# Lecture Notes: Mutating a Nanobody Against a Helix-Turn-Helix Domain

Target, a Cro/C1-type helix-turn-helix (HTH) domain from Eubacteriales: MGYKRNLKGLRVSKGFTQKEIAKLIHMSKVTYVKKENEKSSFTVYEALDLAKILGVSVESIFLGNK
Binder, the starting nanobody (VHH): QVQLQESGGGSVQAGGSLRLSCVASGSTSNINTMDWYRQAPGKQRELVAGIGYGGNKKYGDFVKGRFTISRDNAKNTVYLQMDSLKPEDTAVYYCAAIQLLGGPRTREYWGHGTQVTVSS

A model of the two together, with the target as the first chain:
Amino acid sequence: MGYKRNLKGLRVSKGFTQKEIAKLIHMSKVTYVKKENEKSSFTVYEALDLAKILGVSVESIFLGNK
Amino acid sequence: QVQLQESGGGSVQAGGSLRLSCVASGSTSNINTMDWYRQAPGKQRELVAGIGYGGNKKYGDFVKGRFTISRDNAKNTVYLQMDSLKPEDTAVYYCAAIQLLGGPRTREYWGHGTQVTVSS
Repeated sequence: MGYKRNLKGLRVSKGFTQKEIAKLIHMSKVTYVKKENEKSSFTVYEALDLAKILGVSVESIFLGNK
Repeated sequence: QVQLQESGGGSVQAGGSLRLSCVASGSTSNINTMDWYRQAPGKQRELVAGIGYGGNKKYGDFVKGRFTISRDNAKNTVYLQMDSLKPEDTAVYYCAAIQLLGGPRTREYWGHGTQVTVSS
């Protein structure tokens, strides 16, 4: 599976709700939920913001952990 | 503490352009979003544009392509290029920033504002 499980796991482990992350990246909660569940794609800019908020690399989110 | 300092405001004729700058200083680690808001007398403060650390942008509906937000992360500076200005754009423009404090904890900072006046 793509990044869905890894992103959700990172978000939950860092203590964020979907609403909180969506607000921080100027996105509606509905849109964020779709993108977290791989129903639509993050733009590169959104992915960079997400990585900064979660305190990890983009690779860690989208390519998985080692 | 973070301090935000706006500059670049002033008076212009309708159709003119202005470029606003906002510099963050102090303990600026983990500044995430930097935004521009505006408030005209008797009106509610409204989002003009916002930009995330990674470059994701958002604009208020009234902007309609006339303004461009940009950011220099190395200088902790956000810019607002305002083109095709209209008298209705007359307002005090405020810089705001969100600092990440760990997990979902954040702190919000506001500048003192810069006046933009657009005459007919």

The target sequence may be one domain of a longer protein. Domains of this family typically bind DNA. Residues in both chains are numbered sequentially along the sequences shown, so the nanobody numbers do not follow an antibody scheme.

The site on the target combines helix and loop. Its helical residues are Lys14, Leu24, Ile25, Tyr45, Glu46, Leu48, Asp49, Lys52 and Ile53, and its loop residues are Gly15, Phe16 and His26. Greasy side chains therefore sit close to charged ones, notably the acidic Asp49 and the basic Lys52.

The starting nanobody meets this surface with all three of its complementarity-determining regions (CDRs). In CDR1, the side chain of Asn32 hydrogen-bonds to the backbone of Leu24, Asp35 hydrogen-bonds to His26, and Thr33 rests against His26. In CDR2, the backbones of Tyr53 and Gly54 hydrogen-bond to Asp49, Tyr53 also lies against Lys52, Asn56 reaches Ile25, Tyr45 and Glu46, and Lys58 touches His26. In CDR3, Leu100 covers Leu24 and Ile53, while Pro104 sits on Gly15 and Phe16.

Structures and outcomes here are all computed; no experiment stands behind them. Each mutant is built from the baseline, meaning the best design so far, and its mutations are kept only if the mutant replaces that baseline.

1. The first mutant has methionine in place of Leu100, in CDR3. Predicted affinity is essentially unchanged, and the baseline keeps its leucine. Leu100 lies against the target's Leu24 and Ile53; Met100 lies against Leu24 and Phe16 instead. Both side chains are nonpolar and similar in size, which probably explains why one greasy contact can stand in for another.

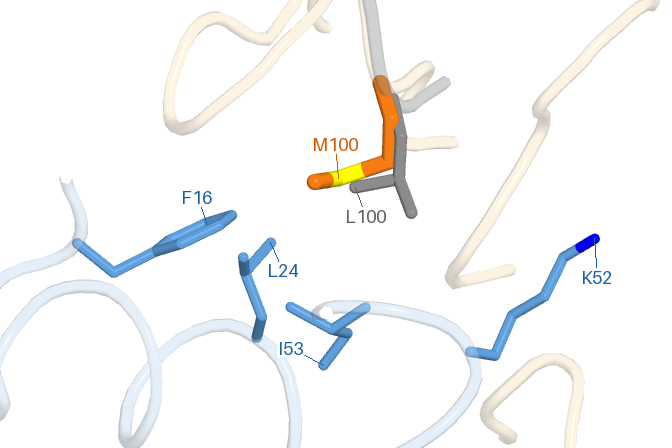
Close-up of methionine in place of Leu100, with the old side chain in gray, the new one in orange, and target residues Phe16, Leu24, Lys52 and Ile53 in blue. Here and below, any dashes link polar atoms that lie close in one sampled model; the discussion ignores those that don't recur across predictions.

2. This mutant combines two CDR2 mutations, glycine in place of Ile51 and phenylalanine in place of Tyr53. Predicted binding is stronger, and both mutations enter the baseline. Residue 51 makes only slight contact with His26 before and after. Phe53 stays against Lys52 but gives up the backbone hydrogen bond to Asp49 that Tyr53 made. Elsewhere, Ile98 of CDR3 now rests on Leu24, a greasy pairing that may contribute to the gain. The two mutations are not separated here, so neither can claim the credit.

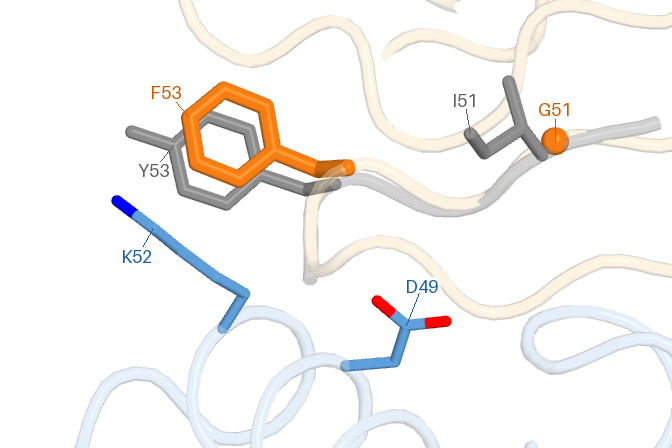
Close-up of phenylalanine in place of Tyr53 and glycine in place of Ile51, with target residues Asp49 and Lys52.

3. Next comes histidine in place of Gly52, in CDR2. The mutation is predicted to weaken binding, so Gly52 stays. The glycine has only a marginal contact with Asp49, and the model does not place His52 reliably enough to read any contact from it. A plausible reason is size: a bulky ring has to fit where there was no side chain at all.

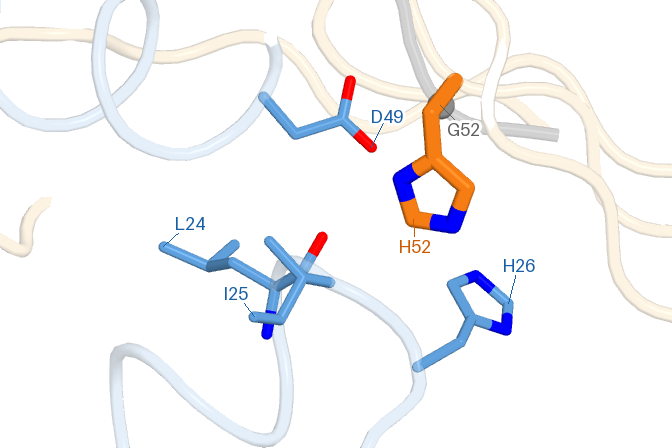
Close-up of histidine in place of Gly52, with target residues Leu24, Ile25, His26 and Asp49.

4. Here tyrosine takes the place of Phe53, restoring the residue the starting design had. The modelled interaction is about as strong as before, and the baseline retains phenylalanine. Tyr53 recovers the backbone hydrogen bond to Asp49 and still lies against Lys52, as Phe53 does. The shared aromatic ring probably matters more here than the hydroxyl group. The result also suggests that the gain in the second mutant did not come mainly from position 53.

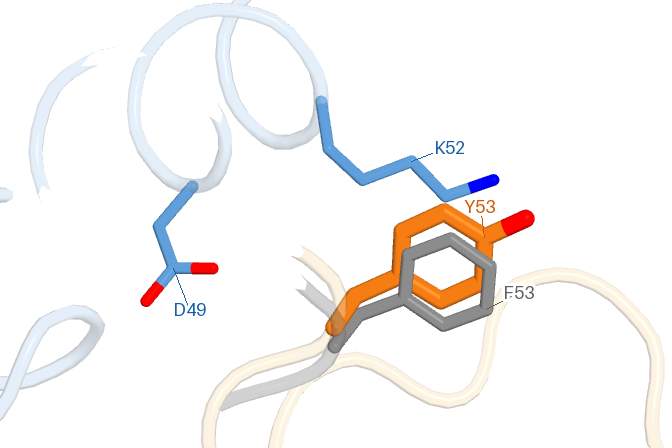
Close-up of tyrosine in place of Phe53, with target residues Asp49 and Lys52.

5. Two mutations arrive together: phenylalanine in place of Asn32 in CDR1, and serine in place of Gly54 in CDR2. Predicted affinity increases, and both join the baseline. Asn32 had a hydrogen bond to the backbone of Leu24; Phe32 instead spreads over Leu24, Asp49, Lys52 and Ile53. Ser54 keeps the backbone hydrogen bond to Asp49, adds one from its side chain to the same residue, and touches Leu48. Asp35 also settles against His26. A large aromatic surface beside Leu24 and Ile53 is a likely advantage, but the pair is untested apart, so the credit is shared.

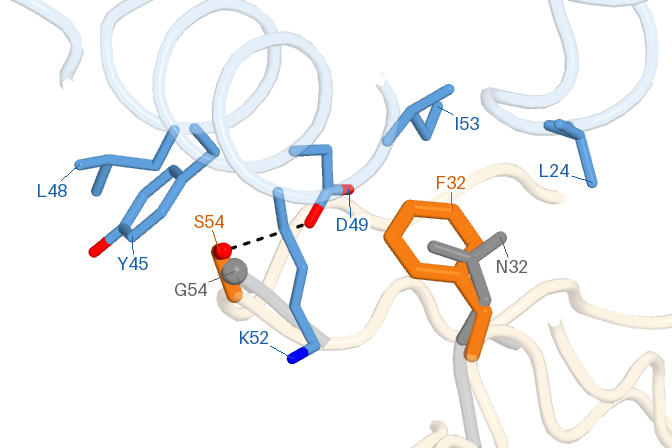
Close-up of phenylalanine in place of Asn32 and serine in place of Gly54, with target residues Leu24, Tyr45, Leu48, Asp49, Lys52 and Ile53.

6. This mutant carries serine in place of Gly55, in CDR2, and isoleucine in place of Pro104, in CDR3. Predicted binding is much weaker, and neither mutation is kept. Residue 55 makes the same faint contact with Tyr45 either way. Ile104 stays on Gly15 but loses Phe16, and Leu100 comes away from Leu24. Less greasy contact fits the direction of the change, though these losses look modest for so large a drop, and the two mutations cannot be told apart.

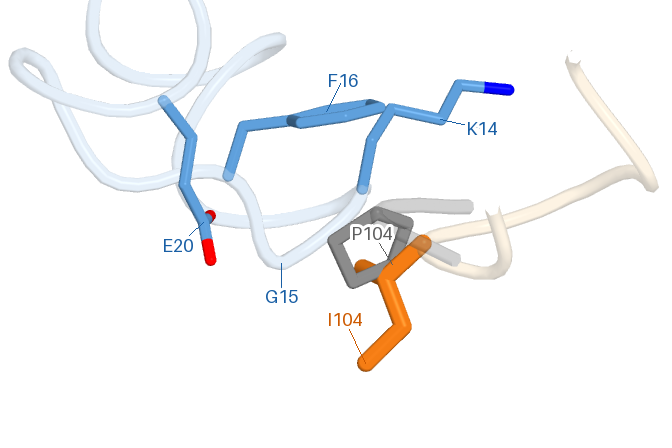
Close-up of isoleucine in place of Pro104, with target residues Lys14, Gly15, Phe16 and Glu20.

7. Arginine in place of Ser54 is the only mutation in this mutant. It is expected to hurt binding, and the serine stays. Arg54 retains the backbone hydrogen bond to Asp49 and lies against Leu48 and Asp49, but the side-chain hydrogen bond that Ser54 made to Asp49 is gone. Opposite charges alone might have favored arginine beside an aspartate. One inference is that the small serine suits this spot better than a long, flexible side chain.

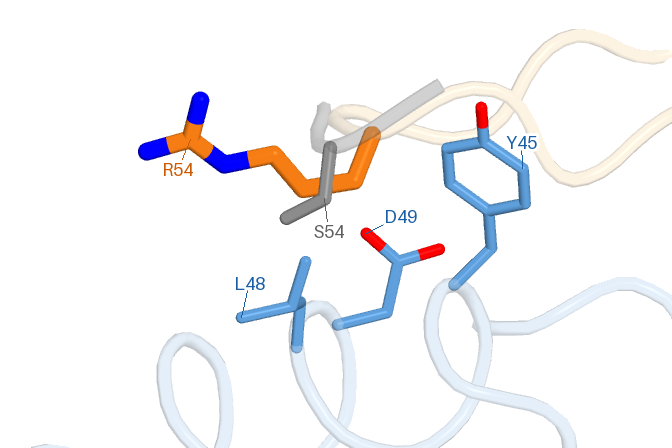
Close-up of arginine in place of Ser54, with target residues Tyr45, Leu48 and Asp49.

8. Two CDR1 mutations are combined: tyrosine in place of Phe32 and threonine in place of Asp35. The modelled interaction gets weaker, and the baseline stands. Tyr32 hydrogen-bonds to the backbone of Leu24 and still covers Leu24, Asp49 and Ile53, but no longer Lys52. Thr35 has no steady contact, whereas Asp35 hydrogen-bonds to His26 and rests against it. Thr33 and Lys58 also leave His26, and Ile98 leaves Leu24. New contacts appear too, from Asn30 to Lys52 and from Ser54 to Tyr45, but they do not make up the difference. Losing the polar partner for His26 is a reasonable suspect, not a proven one.

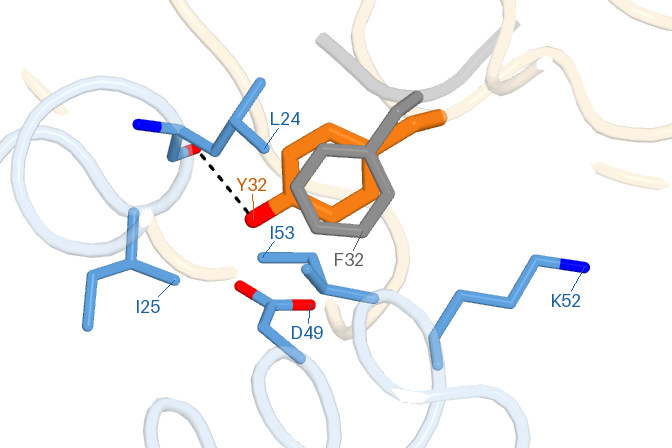
Close-up of tyrosine in place of Phe32, with target residues Leu24, Ile25, Asp49, Lys52 and Ile53.

9. The mutations are methionine in place of Gly55, in CDR2, and leucine in place of Glu108, near the end of CDR3. Together they are predicted to weaken binding severely, and both are dropped. In the baseline, Gly55 lightly touches Tyr45 and Glu108 lightly touches Lys23. Neither new side chain is placed reliably. Leucine removes a negative charge near a lysine, which may cost something, but such slight contacts do not explain a fall this large.

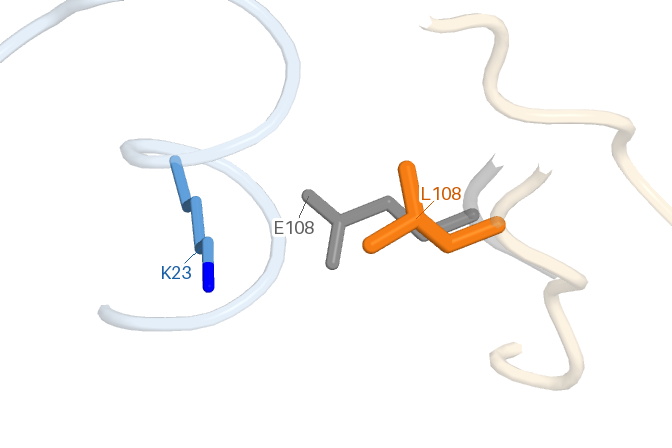
Close-up of leucine in place of Glu108, with target residue Lys23.

10. Alanine replaces Asp35 in CDR1, and aspartate replaces Gly103 in CDR3. Predicted affinity falls sharply, and the baseline does not change. Asp35 holds His26 through a hydrogen bond and direct contact, while Gly103 only grazes Lys14 and Phe16. The model gives no dependable position for either replacement. Alanine cannot form the side-chain hydrogen bond to His26, a probable part of the loss, but the share due to Asp103 is unknown.

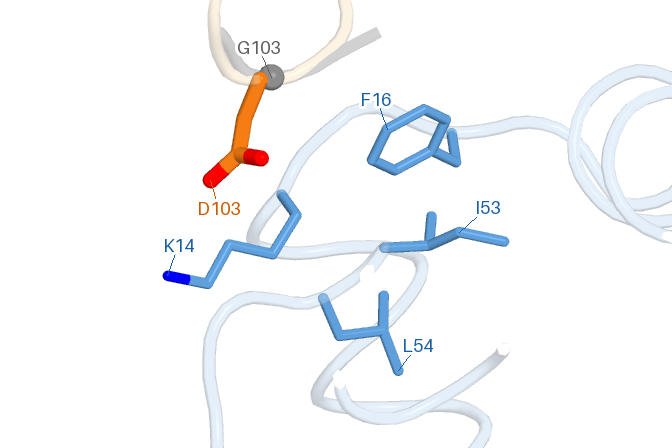
Close-up of aspartate in place of Gly103, with target residues Lys14, Phe16, Ile53 and Leu54.

11. Glycine in place of Pro104 stands alone in this mutant. Predicted binding hardly moves, and proline remains in the baseline. Pro104 rests on Gly15 and Phe16; Gly104 trades that for a hydrogen bond between its backbone and that of Lys14. Thr33 also gains contact with Leu24, and Ile98 with Lys23. These new contacts may offset the lost proline surface, which suggests that proline itself is not essential here.

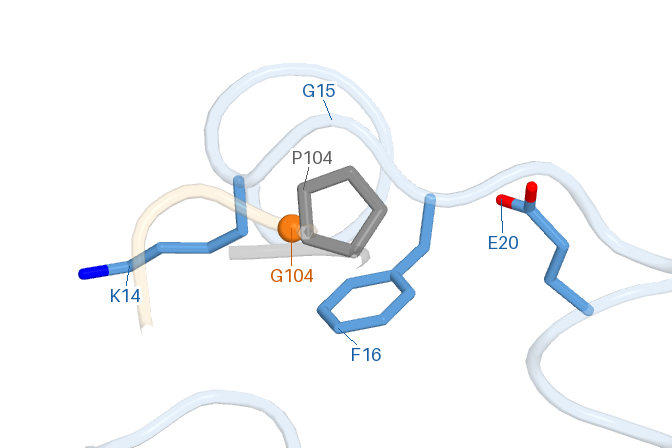
Close-up of glycine in place of Pro104, with target residues Lys14, Gly15, Phe16 and Glu20.

12. Both mutations fall in CDR3: aspartate in place of Ile98 and asparagine in place of Leu100. The predicted interaction is far weaker, and the two greasy residues stay. Ile98 and Leu100 both lie against Leu24 in the baseline, and neither replacement is modelled with any certainty. Putting a charged and a polar side chain where nonpolar ones met a leucine is the likely problem, though the pair does not show which mutation costs more.

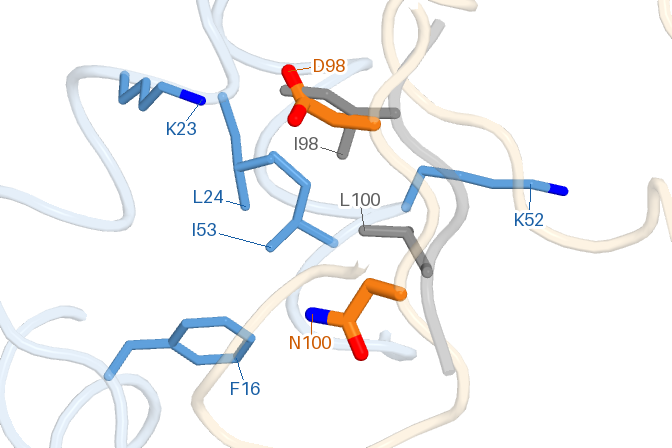
Close-up of asparagine in place of Leu100 and aspartate in place of Ile98, with target residues Phe16, Lys23, Leu24, Lys52 and Ile53.

13. This mutant puts leucine in place of Phe32, in CDR1, and glutamate in place of Gly50, in CDR2. Predicted affinity decreases by a wide margin, and neither mutation is carried forward. Phe32 covers Leu24, Asp49, Lys52 and Ile53, while Gly50 only brushes His26. No trustworthy placement emerges for Leu32 or Glu50. Leucine is greasy but smaller than phenylalanine and lacks its ring, so it may cover less of the site; glutamate adds bulk and charge, and its part in the loss cannot be separated.

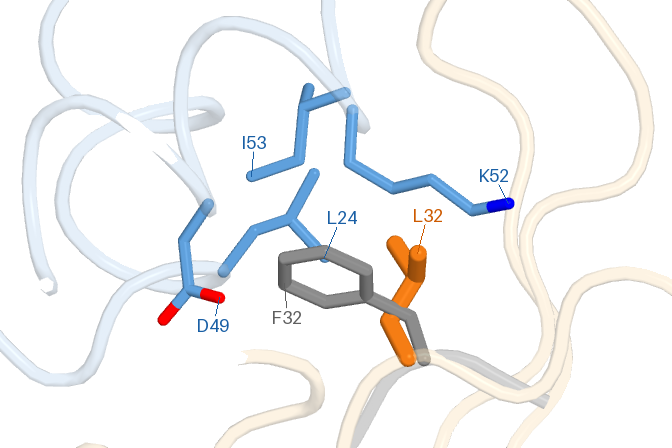
Close-up of leucine in place of Phe32, with target residues Leu24, Asp49, Lys52 and Ile53.

14. Valine replaces Thr33 in CDR1, and aspartate replaces Gly52 in CDR2. Binding is predicted to be much weaker, and the baseline holds. Thr33 rests against His26, and Gly52 is just within reach of Asp49. Neither new side chain has a reliable modelled position. An aspartate brought near the target's own Asp49 sets two negative charges close together, a probable penalty, but the effect of Val33 remains unresolved.

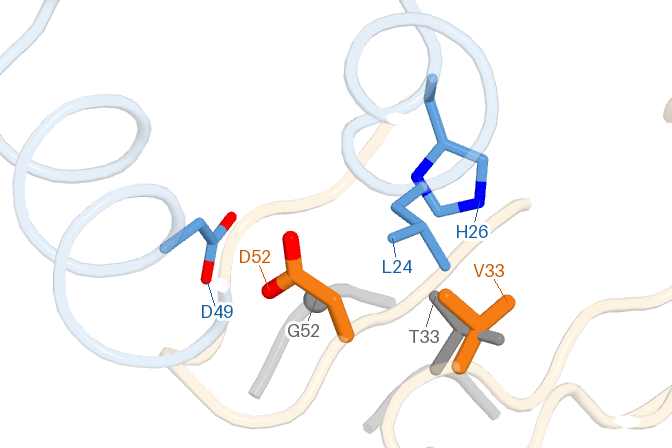
Close-up of valine in place of Thr33 and aspartate in place of Gly52, with target residues Leu24, His26 and Asp49.

15. Tryptophan in place of Phe53 is a single CDR2 mutation. It is predicted to strengthen binding and becomes part of the baseline. Phe53 lies against Lys52 alone, while Trp53 covers both Lys52 and Leu48. Nearby, Phe32 extends onto Ile25, and Ser54 gains contact with Tyr45, including a side-chain hydrogen bond to its backbone. The larger aromatic surface is the likely source of the gain.

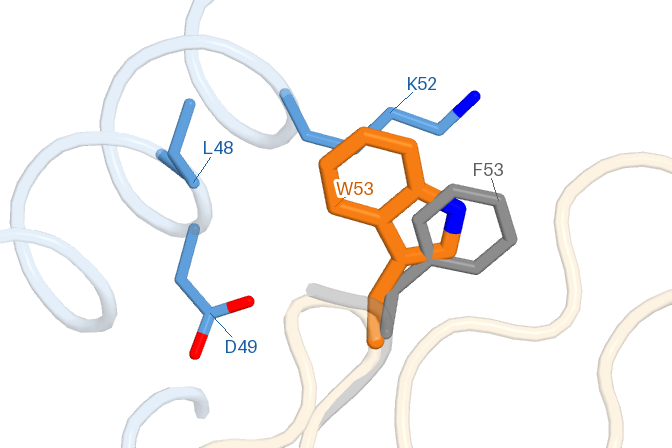
Close-up of tryptophan in place of Phe53, with target residues Leu48, Asp49 and Lys52.

16. The mutations here are valine in place of Gly52, in CDR2, and asparagine in place of Pro104, in CDR3. Predicted binding is stronger again, and both are kept. Gly52 had only slight contact with His26 and Asp49; Val52 lies firmly against Ile25 and Asp49. Asn104 stays on Gly15 and Phe16, as proline did, and its side chain adds a hydrogen bond to the backbone of Gly15. Leu47, in the framework, now touches His26, while Thr33 and Asp35 lose their packing there and Ser54 leaves Leu48. A compact nonpolar side chain near Ile25 and a polar one near exposed backbone both make sense, but their contributions are not separated.

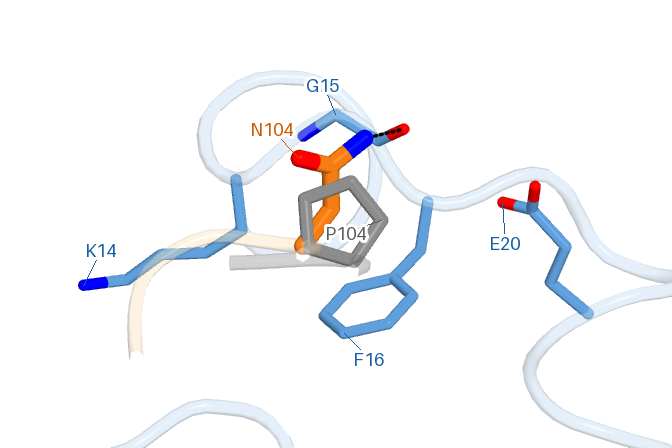
Close-up of asparagine in place of Pro104, with target residues Lys14, Gly15, Phe16 and Glu20.

The last mutant is the best design overall, and its predicted binding is far stronger than the starting nanobody's. It differs from the start by Phe32, Gly51, Val52, Trp53, Ser54 and Asn104.

Final design: QVQLQESGGGSVQAGGSLRLSCVASGSTSNIFTMDWYRQAPGKQRELVAGGVWSGNKKYGDFVKGRFTISRDNAKNTVYLQMDSLKPEDTAVYYCAAIQLLGGNRTREYWGHGTQVTVSS

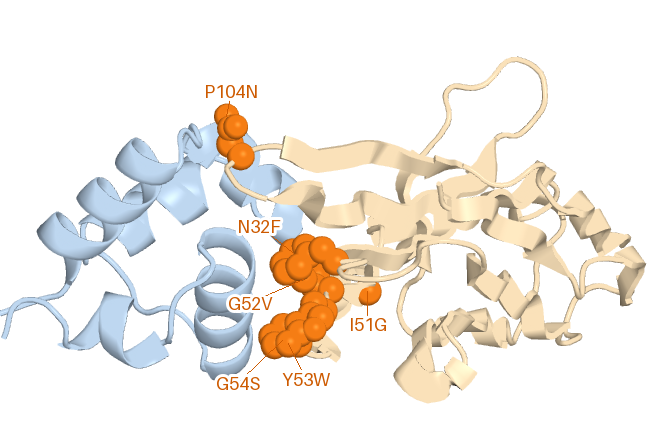
The whole final complex, with the target in pale blue, the binder in pale orange, and the side chains that differ from the start shown as orange spheres.

**What this target wants from a binder**

The predictions favor a broad aromatic and greasy surface over the target's Leu24, Ile25, Leu48, Lys52 and Ile53, edged by a few well-placed polar contacts.

At binder position 53, they favor a large aromatic side chain. Tryptophan is the best of those tried, and this is the clearest lesson because it was tested alone; phenylalanine and tyrosine are about equal. At position 32, phenylalanine appears in the best designs, while tyrosine and leucine appear in weaker ones, though always alongside another mutation.

Position 54 seems to suit a small polar residue that can hydrogen-bond to Asp49. Serine came in with Phe32, but arginine, tested alone in its place, is predicted to be worse. Position 52 tolerates a compact nonpolar side chain: valine is part of a gain, histidine alone is unfavorable, and aspartate belongs to a mutant that fares much worse.

In CDR3, the predictions favor keeping positions 98 and 100 nonpolar. Methionine does as well as leucine at 100, while polar replacements at both positions together coincide with a large loss. Position 104 is more forgiving: glycine matches proline, asparagine takes part in a gain, and isoleucine appears only in a losing pair.

Asp35 is best left as the partner for His26, since both mutants that lack it are predicted to be weaker, each with a second mutation present. Caution is also sensible at Gly50, Gly55, Gly103 and Glu108, whose replacements appear only in mutants with large predicted losses and were never tested alone. Above all, the predictions advise against putting charged or polar side chains into the greasy patch around Leu24, or negative charge beside Asp49.